The target was a DUF1488 family protein from Lichenibacterium, and the binder was an antibody Fv.

Target sequence: MPLKPTRLPAEEERFEVRFIMREGEEEVDCFVDESAIEDLDGGEDDALVERFGRHRALFEAIASWLHDEGEIPRVELHHVVQFRER

Starting design: VH: QVHLVQSGSELKKPGASVKVSCKASGYSITDYSMKWVRQAPGQGLEWMGWIRAGFGMTAYAQGFTGRFVFSLDTSVDTAFLEISSLKTEDTGIYYCATSAPEEDSSGDYYVVPHAVWGRGTLVTVSS VL: QSVLTQPPSASGTPGQSVNISCSGSSSNIGRNYVYWYQQLPGTAPKLLIYRNNKRPSGVPDRFSGSKSDTSASLAISGLRSEDEADYYCATTDDSSMIMLFGGGTKLTVL

Predicted structure:
């Protein structure tokens, strides 16, 4: 199965957001860098994690796609562009 | 279930071109990228790059950015590798590979990256 | 630009265990999943281990993978004569999703 969402809270890190997804019983660390979030949500007053949260479903879909291709699910801006052009 | 069937061996002279095919069955080639791997005689494996359906969705490893072109024909689920201006050092076996879904004993599906390989196409370039 | 370094050869006797190492860097093994392939003479590579330590269906559990920092290891226990093959590690070195193979290890079972 592709990665499944969890309800675990996302955590803001330096220049990225970390969130957890699941494959079967295994938890998988996923990441979205700041530039990918900025491209979709330029709300300068909100924390990066809050801006991530408004687009979480999209970032989860991209992370699952990367994981299926054998990559660490670290979402970057170019992945967002590639995924939306699918 | 997922199978990759590659075209037959090729014997070419330097300066010619060759087009190797890789036909997929058991899935659509739009589901995962198709990877290409070269193995020169007596040598190790080299990732050449990959192609996936969609705009600008190719990547070529260093050393494969010129004479090597990946393409797809999604209407017949076939990937192609074309090599132009063949050189003798292009001699080798060319593999295609892709990801595949698997089902565990619980009935859950997961994706195994790089799981399915073609049997390879031998390309021989000699004068 | 990074290289994955494997010993060029390894050997063991039937029933023993062997480890095949794969040394890389923080930019490849340190950040990315490691894959292992078996190539029997005259055949296409076969995936043995994906995402560091997982086995595809049909791969016996005497094959196991592990990763620590910038190195990875393939362990083969209960060696059999049919394990005589070339073994390659692989990982991604950058965000282009291009994999790099190690140089390969020729395993001889005596």

The site centred on the target helix from Trp65 to Glu69 and the following loop, Gly70 to Arg74. It was largely acidic, with Asp68, Glu69 and Glu71 joined by the target's Glu23 and Glu26. Antibody residues are labelled heavy or light and numbered sequentially along each chain. All structures and outcomes came from computation, and none was measured experimentally.

## Variant 1: heavy 111, light 97

Heavy Val111 to Tyr with light Met97 to Tyr made predicted binding much weaker than in the starting design. The valine had rested against target Asp68 and the methionine against target Glu71. The variant could not be placed reliably, perhaps because one or both sites lacked room for a ring.

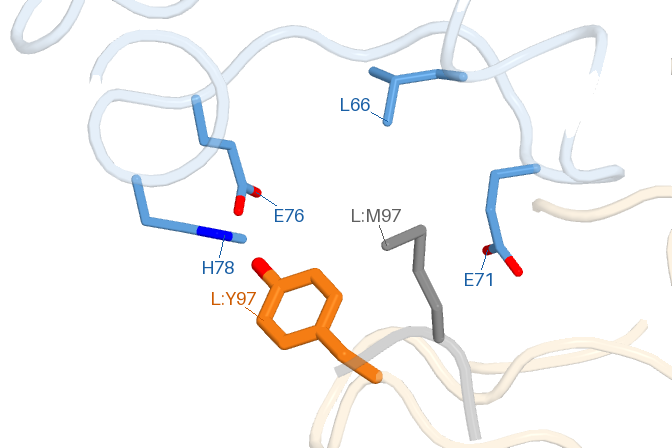
Light Met97 to Tyr, overlaid on the earlier pose near target Leu66 and Glu71, with the old side chain gray, the new orange and target residues blue. Here and below, any dashes link polar atoms that lie close in one sampled model; the discussion ignores those that don't recur across predictions.

## Variant 2: heavy 35 and 114

Heavy Lys35 to Asn and heavy His114 to Tyr gave a far poorer predicted binder, with no dependable pose. The lysine had formed a salt bridge with target Glu69, whereas the histidine only grazed Glu69 and Gly70. Losing the charge pair was a plausible cause, although neither replacement was tested alone.

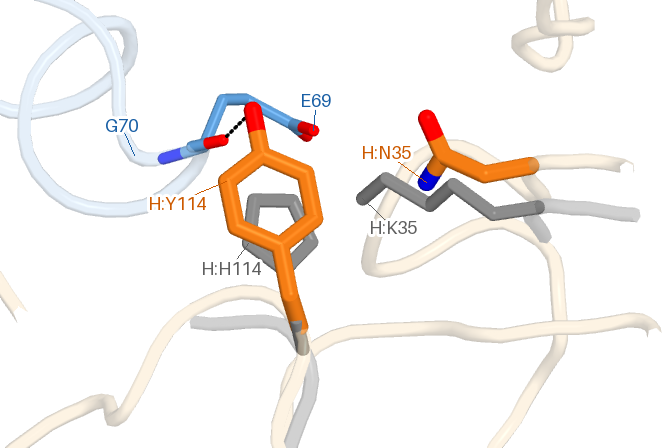
Heavy Lys35 to Asn and heavy His114 to Tyr, with target Glu69 and Gly70.

## Variant 3: heavy 114

Heavy His114 to Phe decreased predicted affinity. The binding geometry became uncertain, and the histidine's marginal contact with target Glu69 and Gly70 did not explain why.

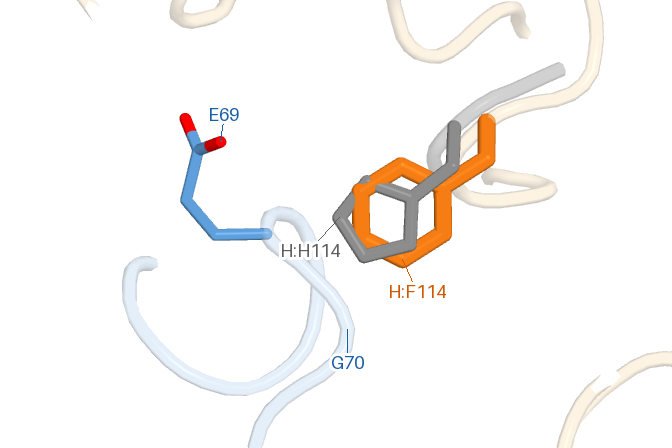
Heavy His114 to Phe, with target Glu69 and Gly70.

## Variant 4: heavy 33

Heavy Ser33 to His was predicted to be advantageous and entered the running best. Serine had hydrogen-bonded to target Glu69 through both side chain and backbone. Histidine kept the backbone bond, packed against Glu69 and target Trp65, and hydrogen-bonded to Trp65. Heavy His114 also gained a bond to the Glu69 backbone. The polar ring probably helped by reaching a tryptophan that serine was too short to engage.

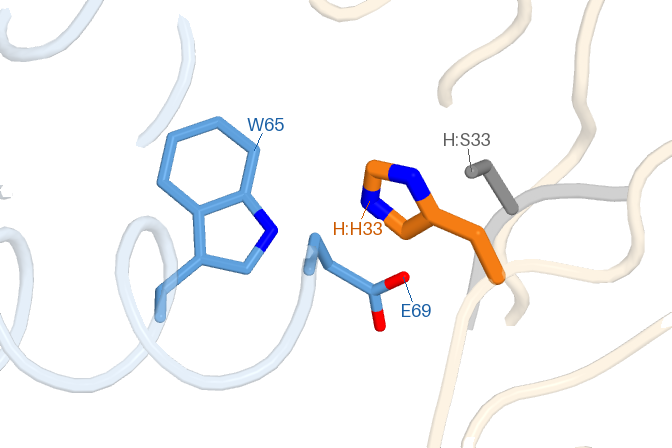
Heavy Ser33 to His, with target Trp65 and Glu69.

## Variant 5: heavy 33 and 57

With heavy His33 to Ser and heavy Met57 to Leu, predicted binding was weaker. Both original residues had touched target Trp65. Serine bonded only to target Glu69, while leucine lay against target Gln82 and Arg86. Heavy Arg52 came into contact with the tryptophan, apparently without making up the loss.

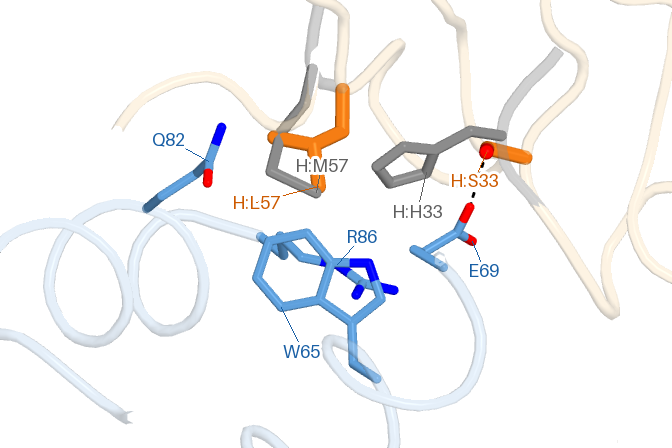
Heavy His33 to Ser and heavy Met57 to Leu, with target Trp65, Glu69, Gln82 and Arg86.

## Variant 6: heavy 33, light 32

Heavy His33 to Ser plus light Asn32 to Glu was predicted to be severely damaging, and no reliable complex emerged. The starting design had docked with serine, so suspicion fell on the glutamate. The asparagine had skirted target Glu71 and Ile72, where an added negative charge might be repelled.

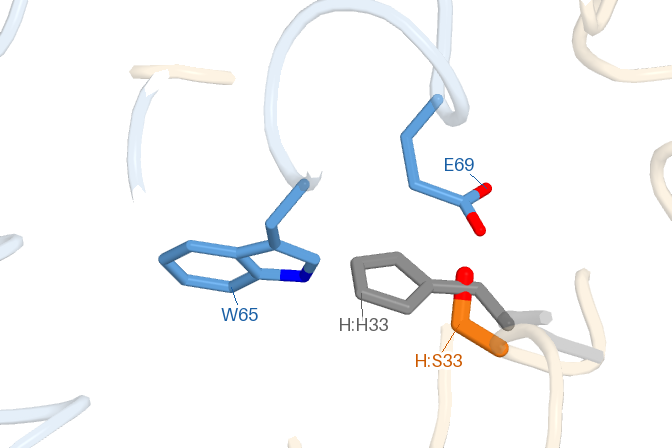
Heavy His33 to Ser, overlaid on the earlier pose near target Trp65 and Glu69.

## Variant 7: heavy 111, light 54 and 95

Heavy Val111 to Ile, light Lys54 to Tyr and light Ser95 to Gly left predicted affinity about unchanged and were not retained. Isoleucine preserved valine's backbone bond to target Glu23 and its contact with target Asp68. Tyrosine exchanged a salt bridge with target Glu26 for a hydrogen bond. Glycine bonded through its backbone to target His79, where serine had merely brushed neighbouring His78. Gains and losses may have cancelled.

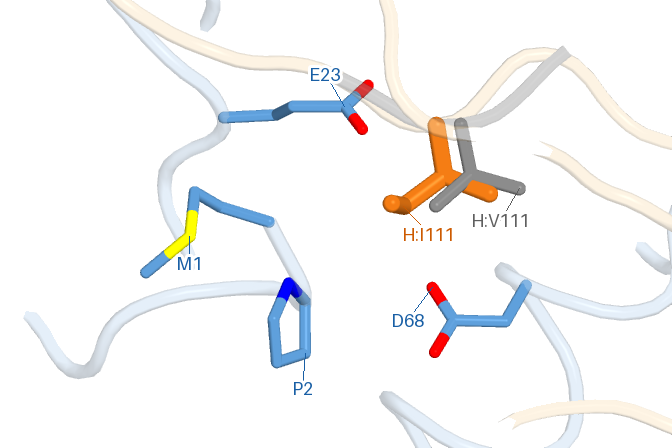
Heavy Val111 to Ile, with target Pro2, Glu23 and Asp68.

## Variant 8: heavy 52, 54 and 111

Predicted affinity decreased sharply with heavy Arg52 to Tyr, heavy Gly54 to Leu and heavy Val111 to Ile, and the pose was unresolved. Isoleucine had been tolerated in variant 7. Likelier causes were loss of the arginine's salt bridge with target Glu69, or leucine's bulk in place of a flexible glycine near target Arg86.

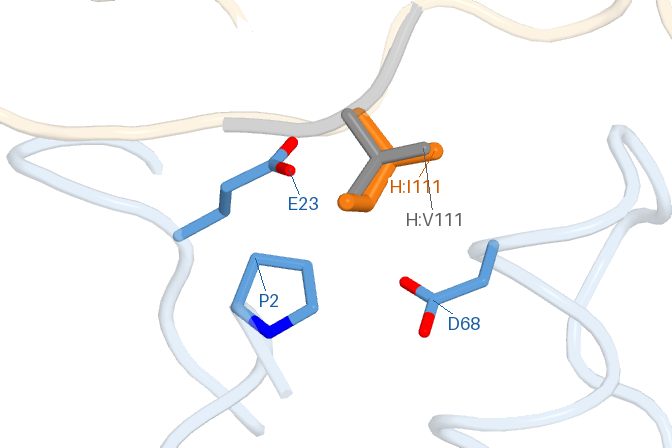
Heavy Val111 to Ile, overlaid on the earlier pose near target Pro2, Glu23 and Asp68.

## Variant 9: heavy 33 and 57, light 32

Heavy His33 to Ser, heavy Met57 to Leu and light Asn32 to His produced a poorer predicted binder. The new histidine turned a glancing contact with target Glu71 into a hydrogen bond. However, both heavy positions and light Met97 lost their packing against target Trp65, which probably outweighed that gain.

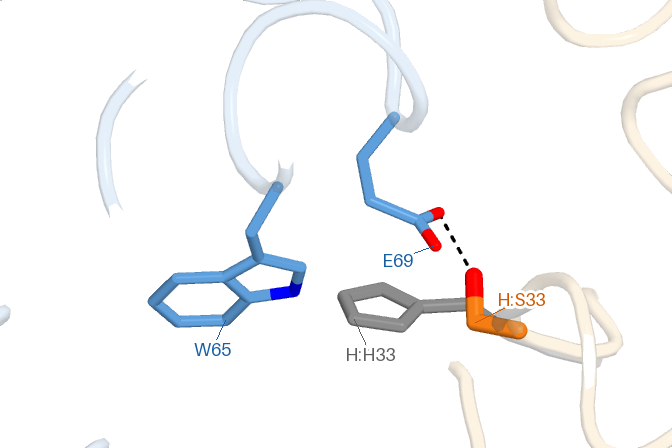
Heavy His33 to Ser, with target Trp65 and Glu69.

## Variant 10: heavy 111

Heavy Val111 to Trp made predicted binding far weaker, leaving no trustworthy pose. Valine had fitted against target Asp68 while its backbone bonded to target Glu23. Taken with the tyrosine and isoleucine variants, this suggested room for a branched aliphatic side chain but not a large aromatic one.

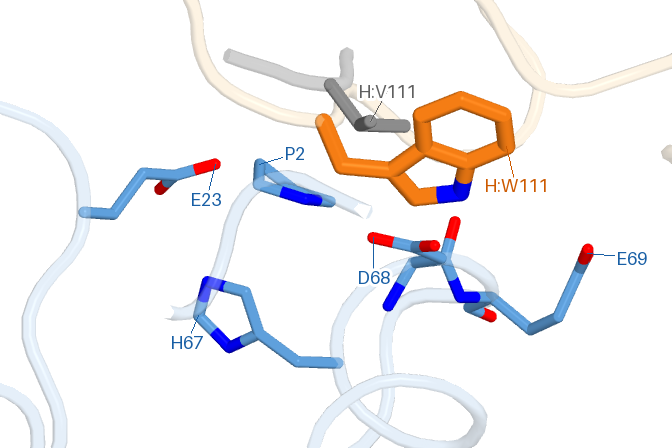
Heavy Val111 to Trp, overlaid on the earlier pose near target Pro2, Glu23 and Asp68.

## Variant 11: heavy 109, light 33

Heavy Tyr109 to Glu and light Tyr33 to Asn increased predicted affinity, and both entered the running best. The heavy tyrosine had scarcely reached target Glu23, whereas glutamate lay against target Met1. The asparagine gave up packing against target Glu71, kept Ile72 and bonded to the Gly70 backbone. Elsewhere, heavy His114 settled against target Glu69, and light Arg51 lost its salt bridge with Glu23. Neither replacement could be credited separately.

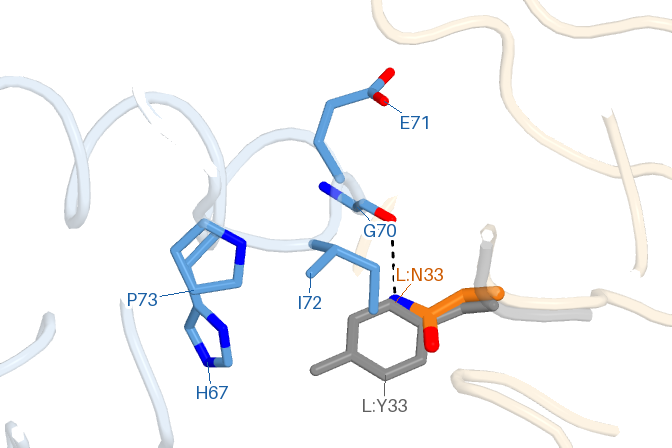
Light Tyr33 to Asn, with target Gly70, Glu71 and Ile72.

## Variant 12: heavy 114, light 33 and 93

Heavy His114 to Phe, light Asn33 to Tyr and light Asp93 to Gln gave a better predicted binder, which became the running best. Phenylalanine traded histidine's contacts with target Glu69 for packing against Gly70, and the restored tyrosine covered target His67, Glu71 and Ile72. Glutamine made no lasting contact, but removing an aspartate near Glu71 may have eased repulsion.

Light Arg51 regained target Glu23, light Ser95 bonded to target Glu76 and light Arg31 met target Arg74, although light Thr92 lost its bond to Glu71. Since the phenylalanine alone had weakened predicted binding in variant 3, it either depended on its surroundings or was offset by the other replacements.

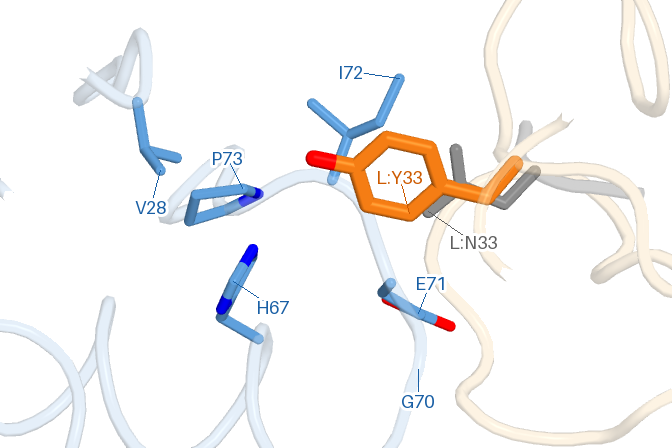
Light Asn33 to Tyr, with target His67, Gly70, Glu71 and Ile72.

## Variant 13: light 32

Light Asn32 to His was predicted to be damaging. Both side chains only grazed the target loop around Ile72, so the effect was probably indirect. Light Arg31 lost its packing against target Arg74, as did light Tyr33 against target His67, and new hydrogen bonds elsewhere apparently did not compensate.

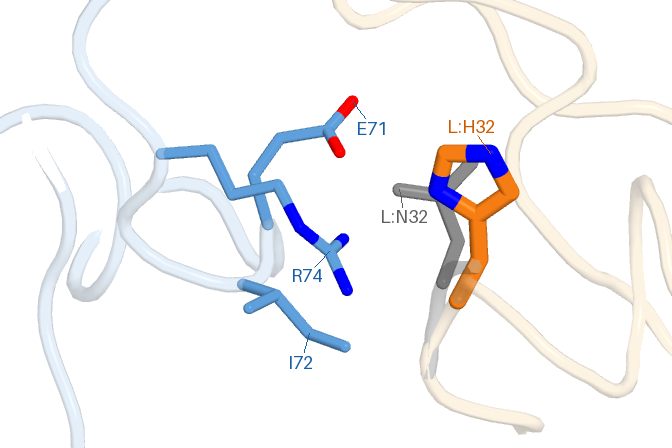
Light Asn32 to His, with target Glu71, Ile72 and Arg74.

## Variant 14: heavy 33, light 92

After heavy His33 to Ser and light Thr92 to Trp, predicted binding was much weaker. Serine again gave up target Trp65. The new tryptophan kept threonine's contact with target Glu71 and added packing and a hydrogen bond at target Gly70. These contacts did not account for so large a decline.

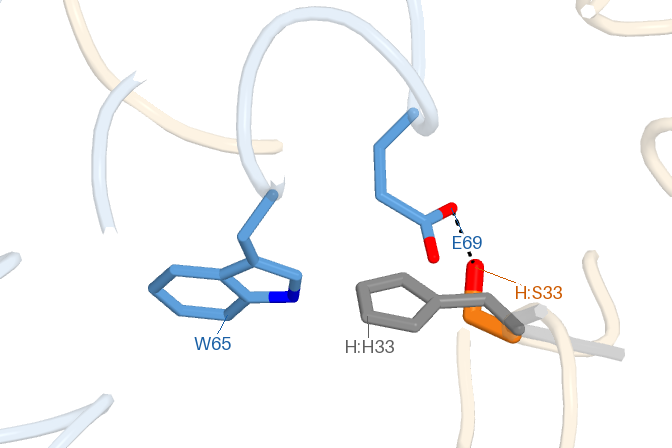
Heavy His33 to Ser, with target Trp65 and Glu69.

## Variant 15: heavy 54

Heavy Gly54 to Glu was predicted to be tolerated, without benefit, and was not kept. Glycine had hardly touched target Arg86, while glutamate formed a salt bridge with it. Heavy Met57 lost contact with that same arginine, possibly cancelling the gain.

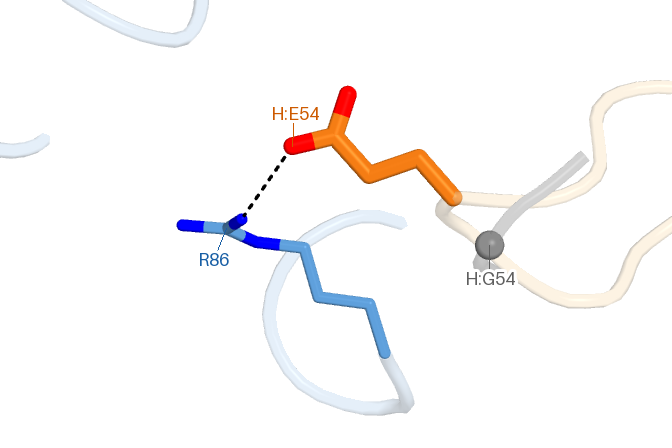
Heavy Gly54 to Glu, with target Arg86.

## Variant 16: heavy 33 and 114

Heavy His33 to Thr with heavy Phe114 to Met decreased predicted affinity. Threonine bonded to target Glu69 but, like serine, missed target Trp65. Methionine did not maintain phenylalanine's contact with target Gly70. The loss of either ring could have been responsible.

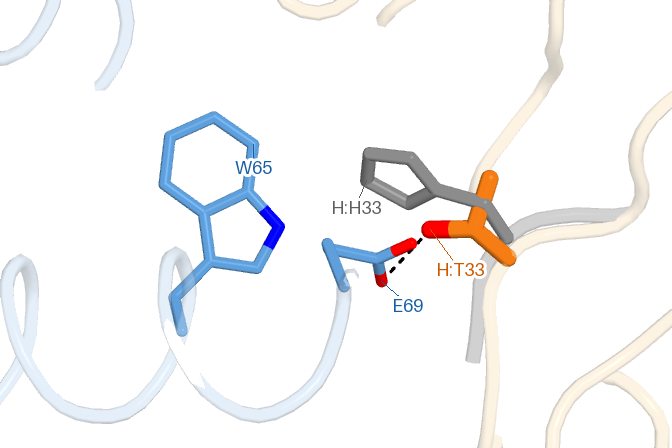
Heavy His33 to Thr, with target Trp65 and Glu69.

## Variant 17: light 95

Light Ser95 to Asn made little difference to predicted binding, and the running best stood. The backbone bond to target His79 survived, while a hydrogen bond to target Glu76 became a packing contact. Together with the earlier glycine variant, this suggested some freedom among small residues here.

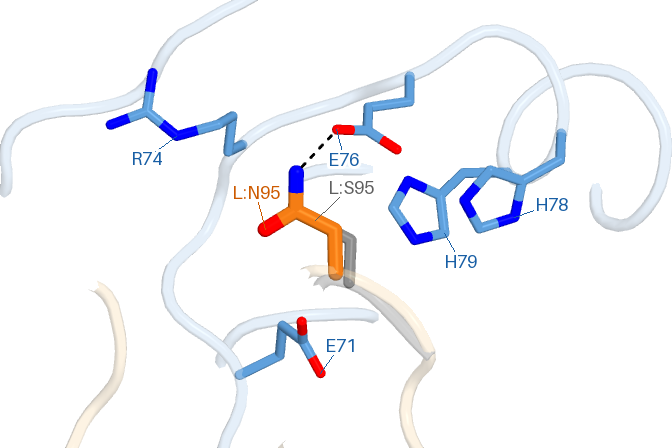
Light Ser95 to Asn, with target Glu76, His78 and His79.

## The final design and the target's preferences

Variant 12 was the best overall and a far better predicted binder than the starting design. It carried heavy Ser33 to His, heavy Tyr109 to Glu, heavy His114 to Phe and light Asp93 to Gln.

Final design: VH: QVHLVQSGSELKKPGASVKVSCKASGYSITDYHMKWVRQAPGQGLEWMGWIRAGFGMTAYAQGFTGRFVFSLDTSVDTAFLEISSLKTEDTGIYYCATSAPEEDSSGDEYVVPFAVWGRGTLVTVSS VL: QSVLTQPPSASGTPGQSVNISCSGSSSNIGRNYVYWYQQLPGTAPKLLIYRNNKRPSGVPDRFSGSKSDTSASLAISGLRSEDEADYYCATTQDSSMIMLFGGGTKLTVL

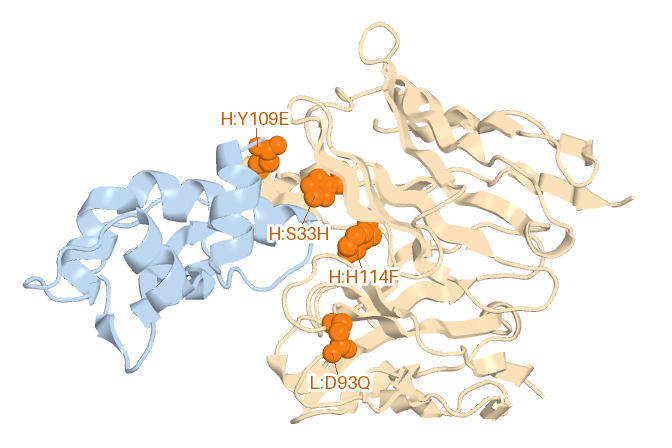
The final complex, with the target pale blue, the binder pale orange and side chains that differ from the start as orange spheres.

The predictions most clearly favored histidine at heavy 33, where it engaged both target Trp65 and Glu69. The other retained replacements were supported only in combination. The favored interface met the target's acids with positive side chains: heavy Lys35 at Glu69, light Arg51 at Glu23, light Arg31 at Glu76 and, apparently less strictly, light Lys54 at Glu26. The rings of light Tyr33, light Tyr35 and heavy Phe114 covered the target loop around Gly70, while flexible methionines at heavy 57 and light 97 lay against Trp65. Heavy 111 suited valine or isoleucine.

The predictions disfavored large aromatics at heavy 111 and histidine or glutamate at light 32. On evidence from combined replacements only, they also argued against bulky rings at light 92 or 97 and against removing the positive charges at heavy 35 or 52.